Designing a minibinder against a TolC family protein

The target is a TolC family protein from an Acidobacteriota bacterium.

Target sequence: MGGTLTIPIFQGGRTHANVLQAEAALRQSKARLEDLRGQIDNDVRTALLDLNAAADQVEVARSSIDLAEQTLTQAQDRFAAGVSDNLEVVQAQESVASAHESYISSLYAHNLAKVELARALGNAEQGVKQYLKGK

Starting binder sequence: MSDDEDEEILRVARELLELLKEIYDELGIEIAPSPDDDDVAAVQEAAKERLEALEALVRELIEEIEERRSR

Co-folded model of the target and the binder:
Amino acid sequence: MGGTLTIPIFQGGRTHANVLQAEAALRQSKARLEDLRGQIDNDVRTALLDLNAAADQVEVARSSIDLAEQTLTQAQDRFAAGVSDNLEVVQAQESVASAHESYISSLYAHNLAKVELARALGNAEQGVKQYLKGK
Amino acid sequence: MSDDEDEEILRVARELLELLKEIYDELGIEIAPSPDDDDVAAVQEAAKERLEALEALVRELIEEIEERRSR
């Protein structure tokens, strides 16, 4: 079986196969870009929603501190006036401590949300760079 | 046939650019009600700079595809 038995019709088959491979590569490239867009849309928007929710939670926690402190002042005034017992003051003190703990937690969650937004954007940038490199 | 695929890729690239513009606008609206704090402003500015860089990369992709289609 020598190389002299190569049939010319196989040359046409190679050209057709090259076209099909090029078209498949373009469809693959489109699918990767669609996936990247969906990842960016999901990841960055989720990070923005979480940041907004965490910011709202900080405001709620701060307002709760203000309310708890007002309640403590009123409890102290009533105790000093002799119209209530010390249990009311102790319960108000506990509410102030709890409100401060919630505020600290909300600050941490808000800072985490800011870090996660930066991460999502960095991942998006890396994804686009990789697409440009390998397209 | 490959013009059809390039047109679809271009459409997706333009949709991605519009998404980034939407995110940029949403970030520009003050949504962080934290106390007056330099850290919040710095985080917002860093995110805006990242989005601008990302938009530039996507515009580069769009230009490459448009050049390919014109040849």

All structures and outcomes here are computed predictions, untested by experiment.

The first round opens with a statement: arginine in place of the binder's Glu26 would impair recognition of the target. True?

Result: True, predicted recognition falls sharply, and no reliable bound structure emerges. Glu26, in the first helix, forms a salt bridge with target Arg45, so reversing its charge probably turns attraction into repulsion. The starting design remains the parent sequence, the best so far, on which each round builds.

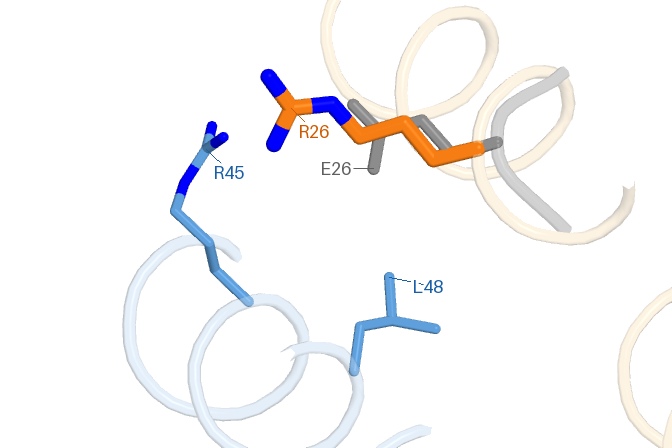
Arginine in place of binder Glu26 near target Arg45 and Leu48, with the old side chain gray, the new one orange and target residues blue. Dashes in these pictures mark polar contacts in a single prediction; the text counts only contacts that most of the models share.

If alanine in place of Glu8, isoleucine in place of Leu20 and phenylalanine in place of Leu57 were the binder's only differences from the parent sequence, would binding remain the same?

Result: No, predicted binding drops steeply, leaving the placement uncertain. Alanine cannot keep Glu8's salt bridge to target Lys30. Leu20 only grazes target Ile40, while Leu57, in the second helix, rests against target Val128, Lys129 and Leu132. This round cannot apportion the blame.

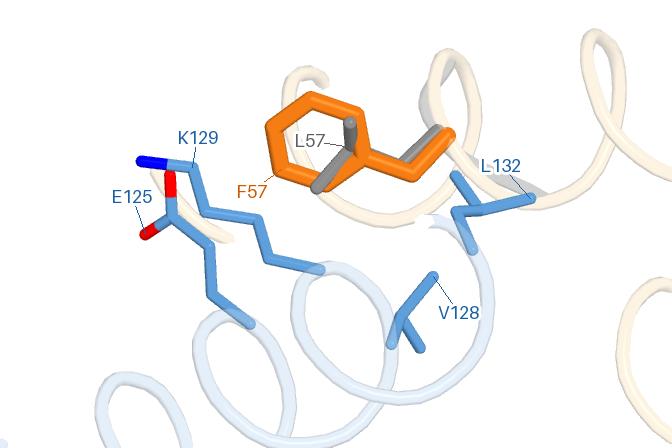
Phenylalanine in place of binder Leu57, with target Glu125, Val128, Lys129 and Leu132.

Does glutamate in place of the binder's Ile31 weaken the interaction?

Result: Yes, the modelled interaction weakens greatly. This loop isoleucine just brushes target Asn52, and glutamate finds no lasting partner. So slight a contact hardly explains the loss, though a charge may be unwelcome in greasy surroundings.

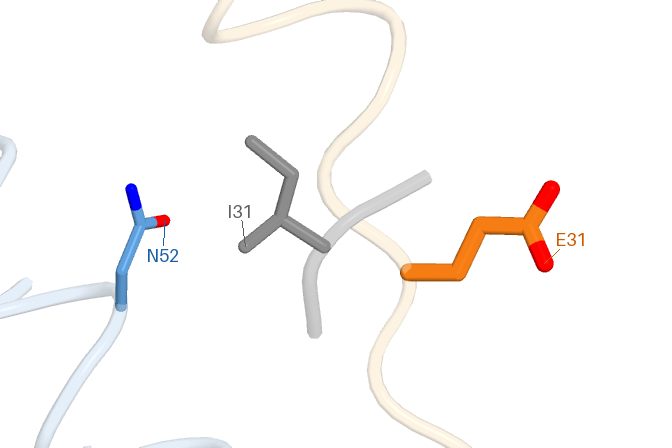
Glutamate in place of binder Ile31, beside target Asn52.

What's the likely effect of isoleucine in place of the binder's Leu61?

Result: A predicted gain in binding, and the substitution joins the parent sequence. Late in the second helix, leucine touches target Leu33, Tyr131, Leu132 and Lys135. Isoleucine keeps only Tyr131 and Leu132, while binder Glu60 also settles against Leu132. Its shape may suit this hydrophobic patch better, despite its narrower reach.

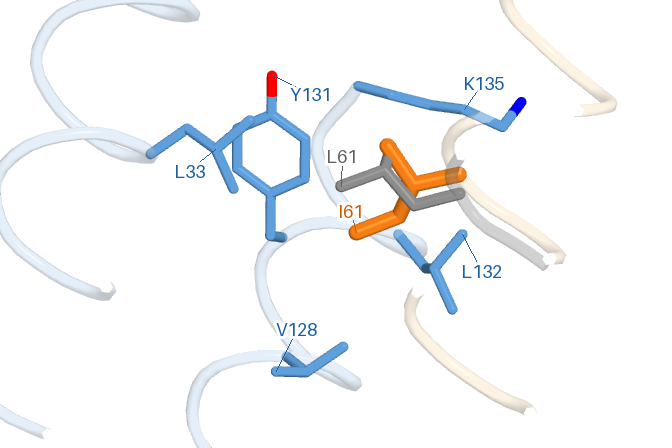
Isoleucine in place of binder Leu61, with target Leu33, Tyr131, Leu132 and Lys135.

Please excuse the basic question, but what do arginine in place of Glu5, leucine in place of Ala13 and valine in place of Ile61 do to the binder's affinity?

Result: They greatly reduce predicted affinity. Arg5 keeps target Leu26 and adds a salt bridge to target Glu23, and Leu13 presses on target Leu33, but the shorter Val61 loses target Tyr131. Binder Asp36, Asp37 and Glu60 also let go of target Arg62, His110 and Leu132, respectively. No single substitution can be blamed.

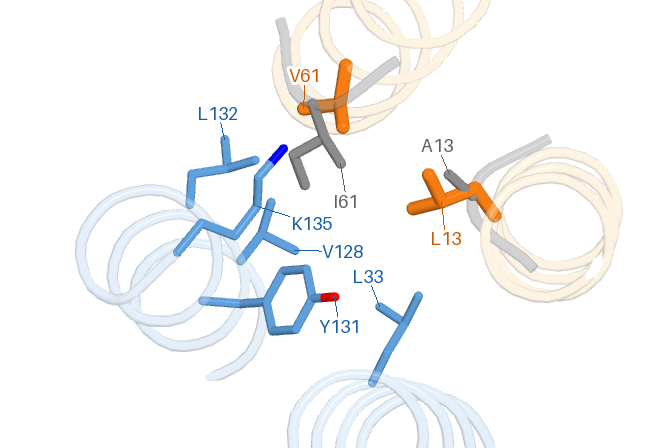
Valine in place of binder Ile61 and leucine in place of Ala13, with target Leu33, Tyr131 and Leu132.

Statement: glutamine in place of Glu5, histidine in place of Val12 and glutamine in place of Glu22, all in the binder's first helix, would impair recognition. True?

Result: True, predicted recognition is badly impaired, with no dependable docking. Glu5 lies against target Leu26, Val12 against target Leu33 and Glu34, and Glu22 pairs with target Arg45. Losing that charge pair, crowding the valine's site, or both could be responsible.

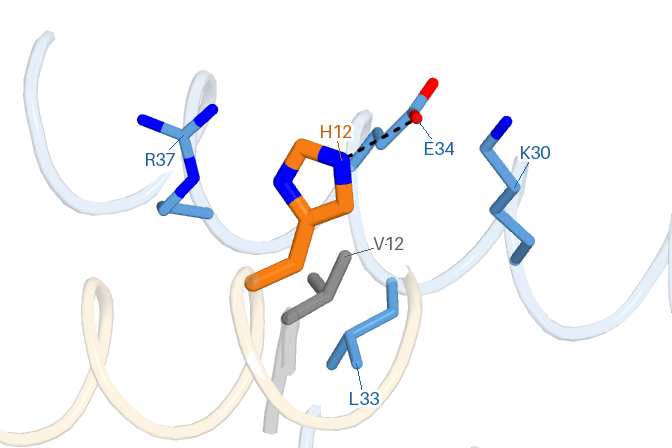
Histidine in place of binder Val12, with target Lys30, Leu33, Glu34 and Arg37.

If the binder differed from the parent sequence only by histidine in place of both Val12 and Leu19 and phenylalanine in place of Val58, would binding remain the same?

Result: No, it is expected to decrease sharply, and the complex becomes uncertain. Like Val12, Leu19 lies in the interface, against target Ile40 and Asp41, while Val58 skims target Val128. Rings may fit poorly here, although none is tried alone.

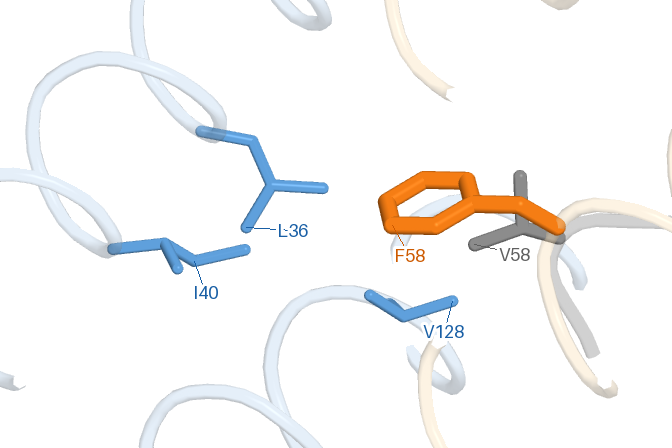
Phenylalanine in place of binder Val58, with target Leu36, Ile40 and Val128.

Does glutamate in place of the binder's Asp39 weaken the interaction?

Result: Yes, the predicted interaction weakens. Either acid, early in the second helix, forms a salt bridge with target Lys114, but binder Asp37 loses its hydrogen bond to target His110. The longer side chain may disturb the local geometry.

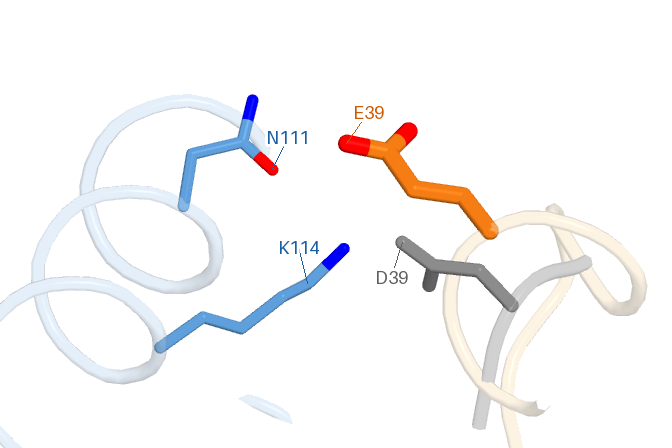
Glutamate in place of binder Asp39, with target Asn111 and Lys114.

What's the likely effect of serine in place of the binder's Met1?

Result: Binding is predicted to improve, so serine enters the parent sequence. Methionine scarcely reaches target Glu23, whereas serine makes a backbone hydrogen bond to it, and binder Glu5 gains a salt bridge with target Arg27. A small residue may let the chain's tip sit closer. The bond from binder Asp37 to target His110 disappears here too, so its loss alone probably does not explain the previous round.

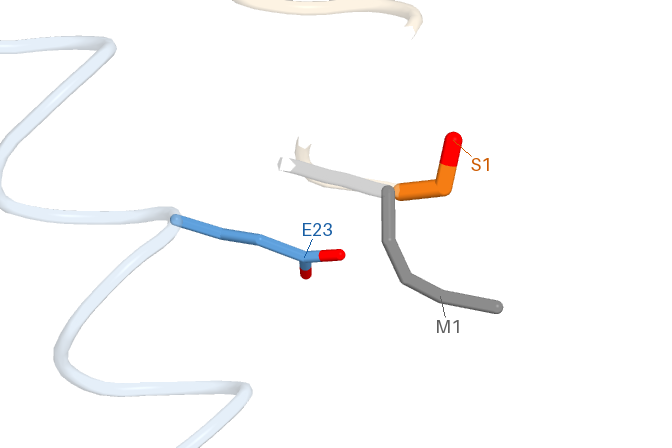
Serine in place of binder Met1, beside target Glu23.

Another basic question: what does phenylalanine in place of the binder's Leu57 do to affinity on its own?

Result: It reduces computed affinity severely, and no trustworthy complex forms. Leucine nestles against target Val128, Lys129 and Leu132, where a broad, rigid ring may fit badly. This substitution could have been enough to cause the second round's loss.

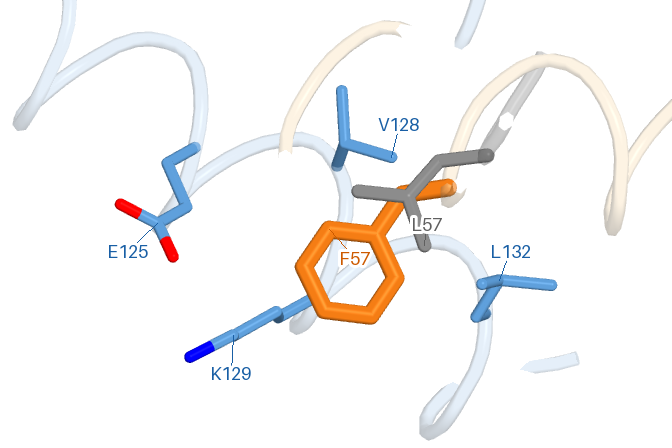
Phenylalanine in place of binder Leu57, near target Val128, Lys129 and Leu132.

Statement: valine in place of the binder's Ser2 would impair recognition. True?

Result: Not true; predicted recognition stays about steady, and the parent sequence keeps serine. The backbone hydrogen bond to target Glu23 survives, and valine adds contact with target Leu26. Binder Glu5 and Glu30 gain contact with target Glu23 and Leu48, respectively, without evident benefit.

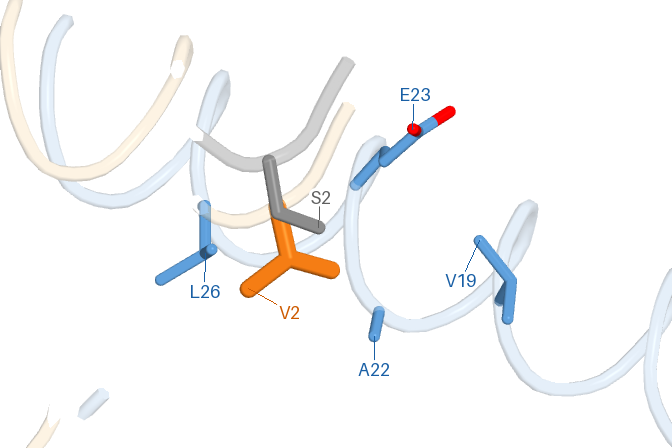
Valine in place of binder Ser2, with target Val19, Ala22, Glu23 and Leu26.

If tyrosine in place of the binder's Ala13 were the only difference from the parent sequence, would binding remain the same?

Result: No, predicted binding plummets, with no convincing bound arrangement. Alanine, in the first helix, lightly touches target Leu33. That apparent gap is probably too small for tyrosine.

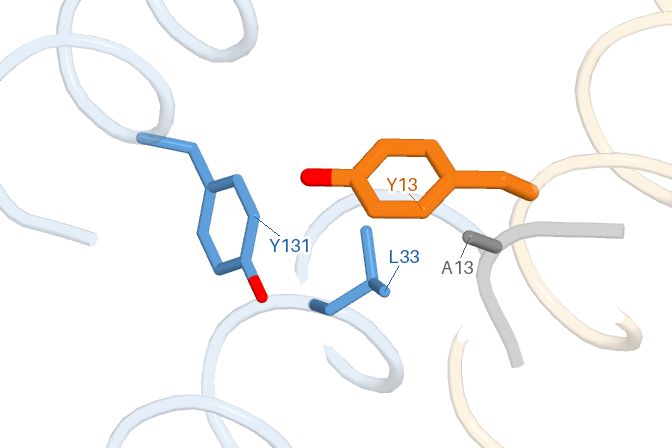
Tyrosine in place of binder Ala13, with target Leu33 and Tyr131.

Do tyrosine in place of Glu30, glycine in place of Val43 and asparagine in place of Arg50 weaken the binder's interaction with the target?

Result: Yes, the modelled interaction is far weaker and its geometry doubtful. Glu30 hydrogen-bonds to target Asn52, Val43 leans on target Lys114, and Arg50 covers target Leu121 while pairing with target Glu125. Asparagine lacks that reach and charge, and glycine can loosen a helix, but their effects cannot be separated.

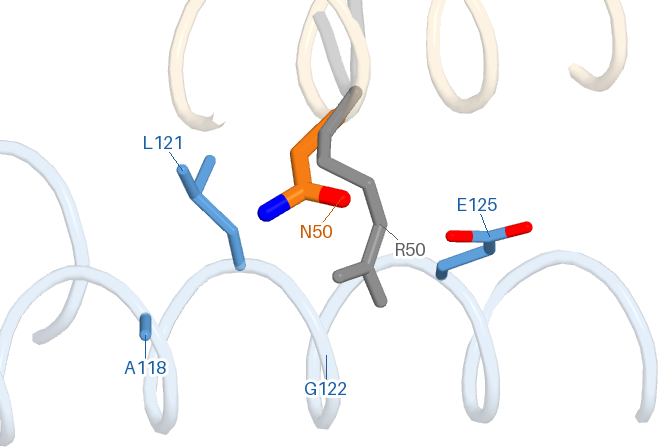
Asparagine in place of binder Arg50, overlaid on the parent sequence's pose, with target Leu121 and Glu125.

What's the likely effect on the binder of glutamate in place of Asp3, arginine in place of Ala53 and isoleucine in place of Leu54?

Result: An expected gain in binding, and all three pass into the parent sequence. Position 3 makes no stable contact either way. Arg53 forms a salt bridge with target Glu125 where alanine had no partner, and binder Arg50 now packs against that glutamate too. Ile54 keeps target Ala124 and Glu125 but cedes Val128 to binder Val58, while binder Leu57 loses target Leu132. The new charge pair is a plausible contributor, though never isolated.

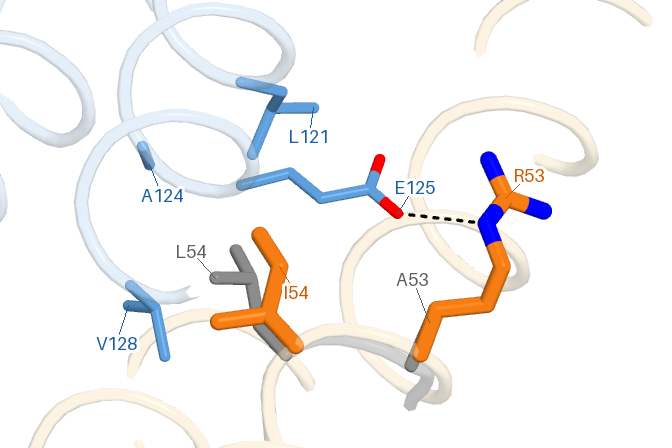
Isoleucine in place of binder Leu54 and arginine in place of Ala53, with target Ala124, Glu125 and Val128.

Forgive a simple question, but what does glutamate in place of the binder's Leu16 do to affinity?

Result: It lowers expected affinity drastically, leaving no credible docking. Leu16, midway along the first helix, packs against target Arg37. An acid might seem a natural partner, but this site probably needs hydrophobic contact with the arginine's carbon chain.

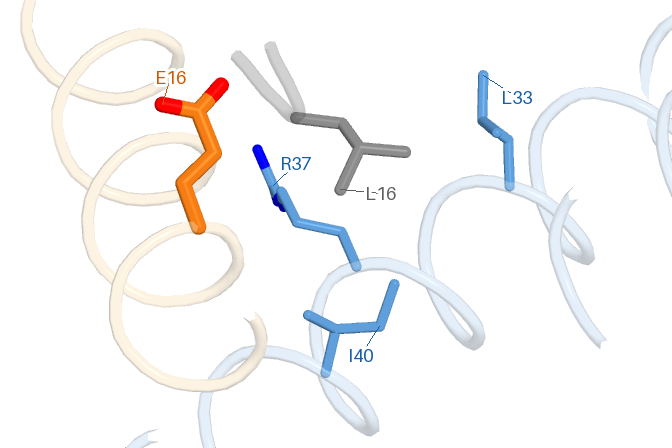
Glutamate in place of binder Leu16, overlaid on the parent sequence's pose, with target Leu33, Arg37 and Ile40.

Statement: threonine in place of the binder's Val40 would impair recognition. True?

Result: Not true; computed recognition is essentially unchanged, and valine stays. These similarly shaped residues both just graze target His110 and Lys114, so this edge of the second helix seems to tolerate a hydroxyl.

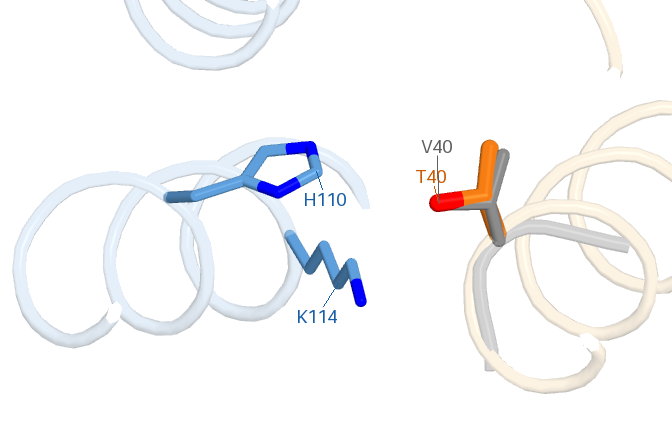
Threonine in place of binder Val40, with target His110 and Lys114.

If phenylalanine in place of the binder's Leu57 were the only difference from a parent sequence now carrying Arg53 and Ile54, would binding remain the same?

Result: No, predicted binding again falls steeply. This time the ring keeps target Val128 and Lys129 and reaches Leu132. However, binder Glu5 loses its salt bridge to target Arg27, and binder Glu15 and Ile31 lose their packing on target Arg37 and Leu48, respectively. The ring may shift the whole binder, and leucine stays.

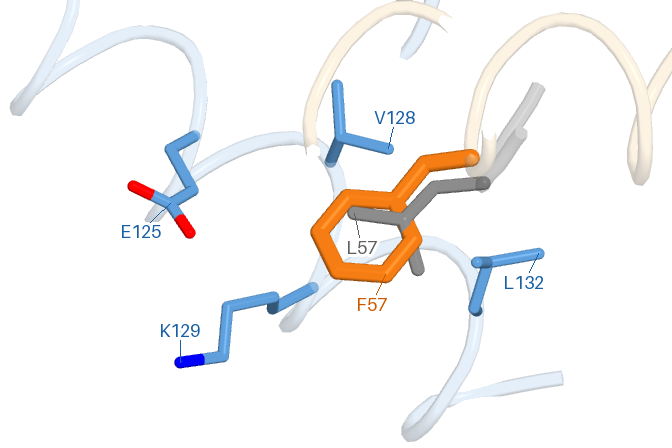
Phenylalanine in place of binder Leu57, alongside target Glu125, Val128, Lys129 and Leu132.

The best design overall carries Ser1, Glu3, Arg53, Ile54 and Ile61. It is predicted to bind far better than the starting design, with a confidently modelled interface.

Final binder sequence: SSEDEDEEILRVARELLELLKEIYDELGIEIAPSPDDDDVAAVQEAAKERLERIEALVREIIEEIEERRSR

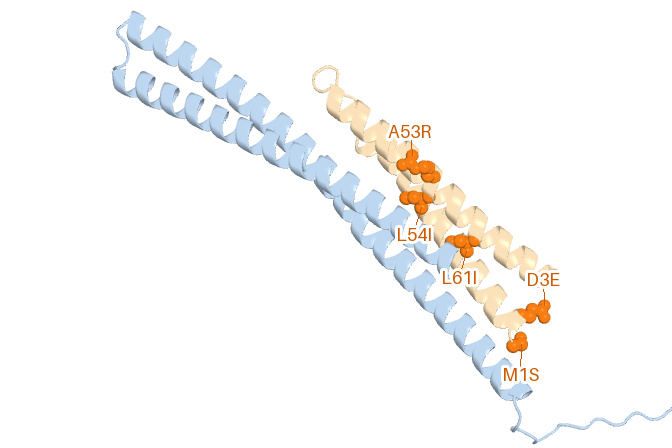
The final complex, with the target pale blue, the binder pale orange and the substituted side chains as orange spheres.

What does this target want? The predictions favor two helices with aliphatic faces bordered by complementary charges. On the first, binder Val12, Leu16, Leu19 and Ile23 meet the target stretch from Leu33 to Val44, and the following loop sets Ile31 against target Leu48 and Leu51. On the second, binder Leu51, Ile54, Leu57, Val58 and Ile61 cover the target stretch from Leu121 to Leu132.

At the borders, the favored design sets binder glutamates 5, 8 and 15 against target Arg27, Lys30 and Arg37, glutamates 22 and 26 against target Arg45, and Glu64 against target Lys135. Binder Arg50 and Arg53 face target Glu125. The predictions also prefer serine to methionine at binder position 1, aspartate to glutamate at 39, and isoleucine to leucine at 61. They disfavor aromatic rings at 13 and 57, acids at 16 and 31, and a positive charge at 26, even where a substitution seems to offer an extra contact.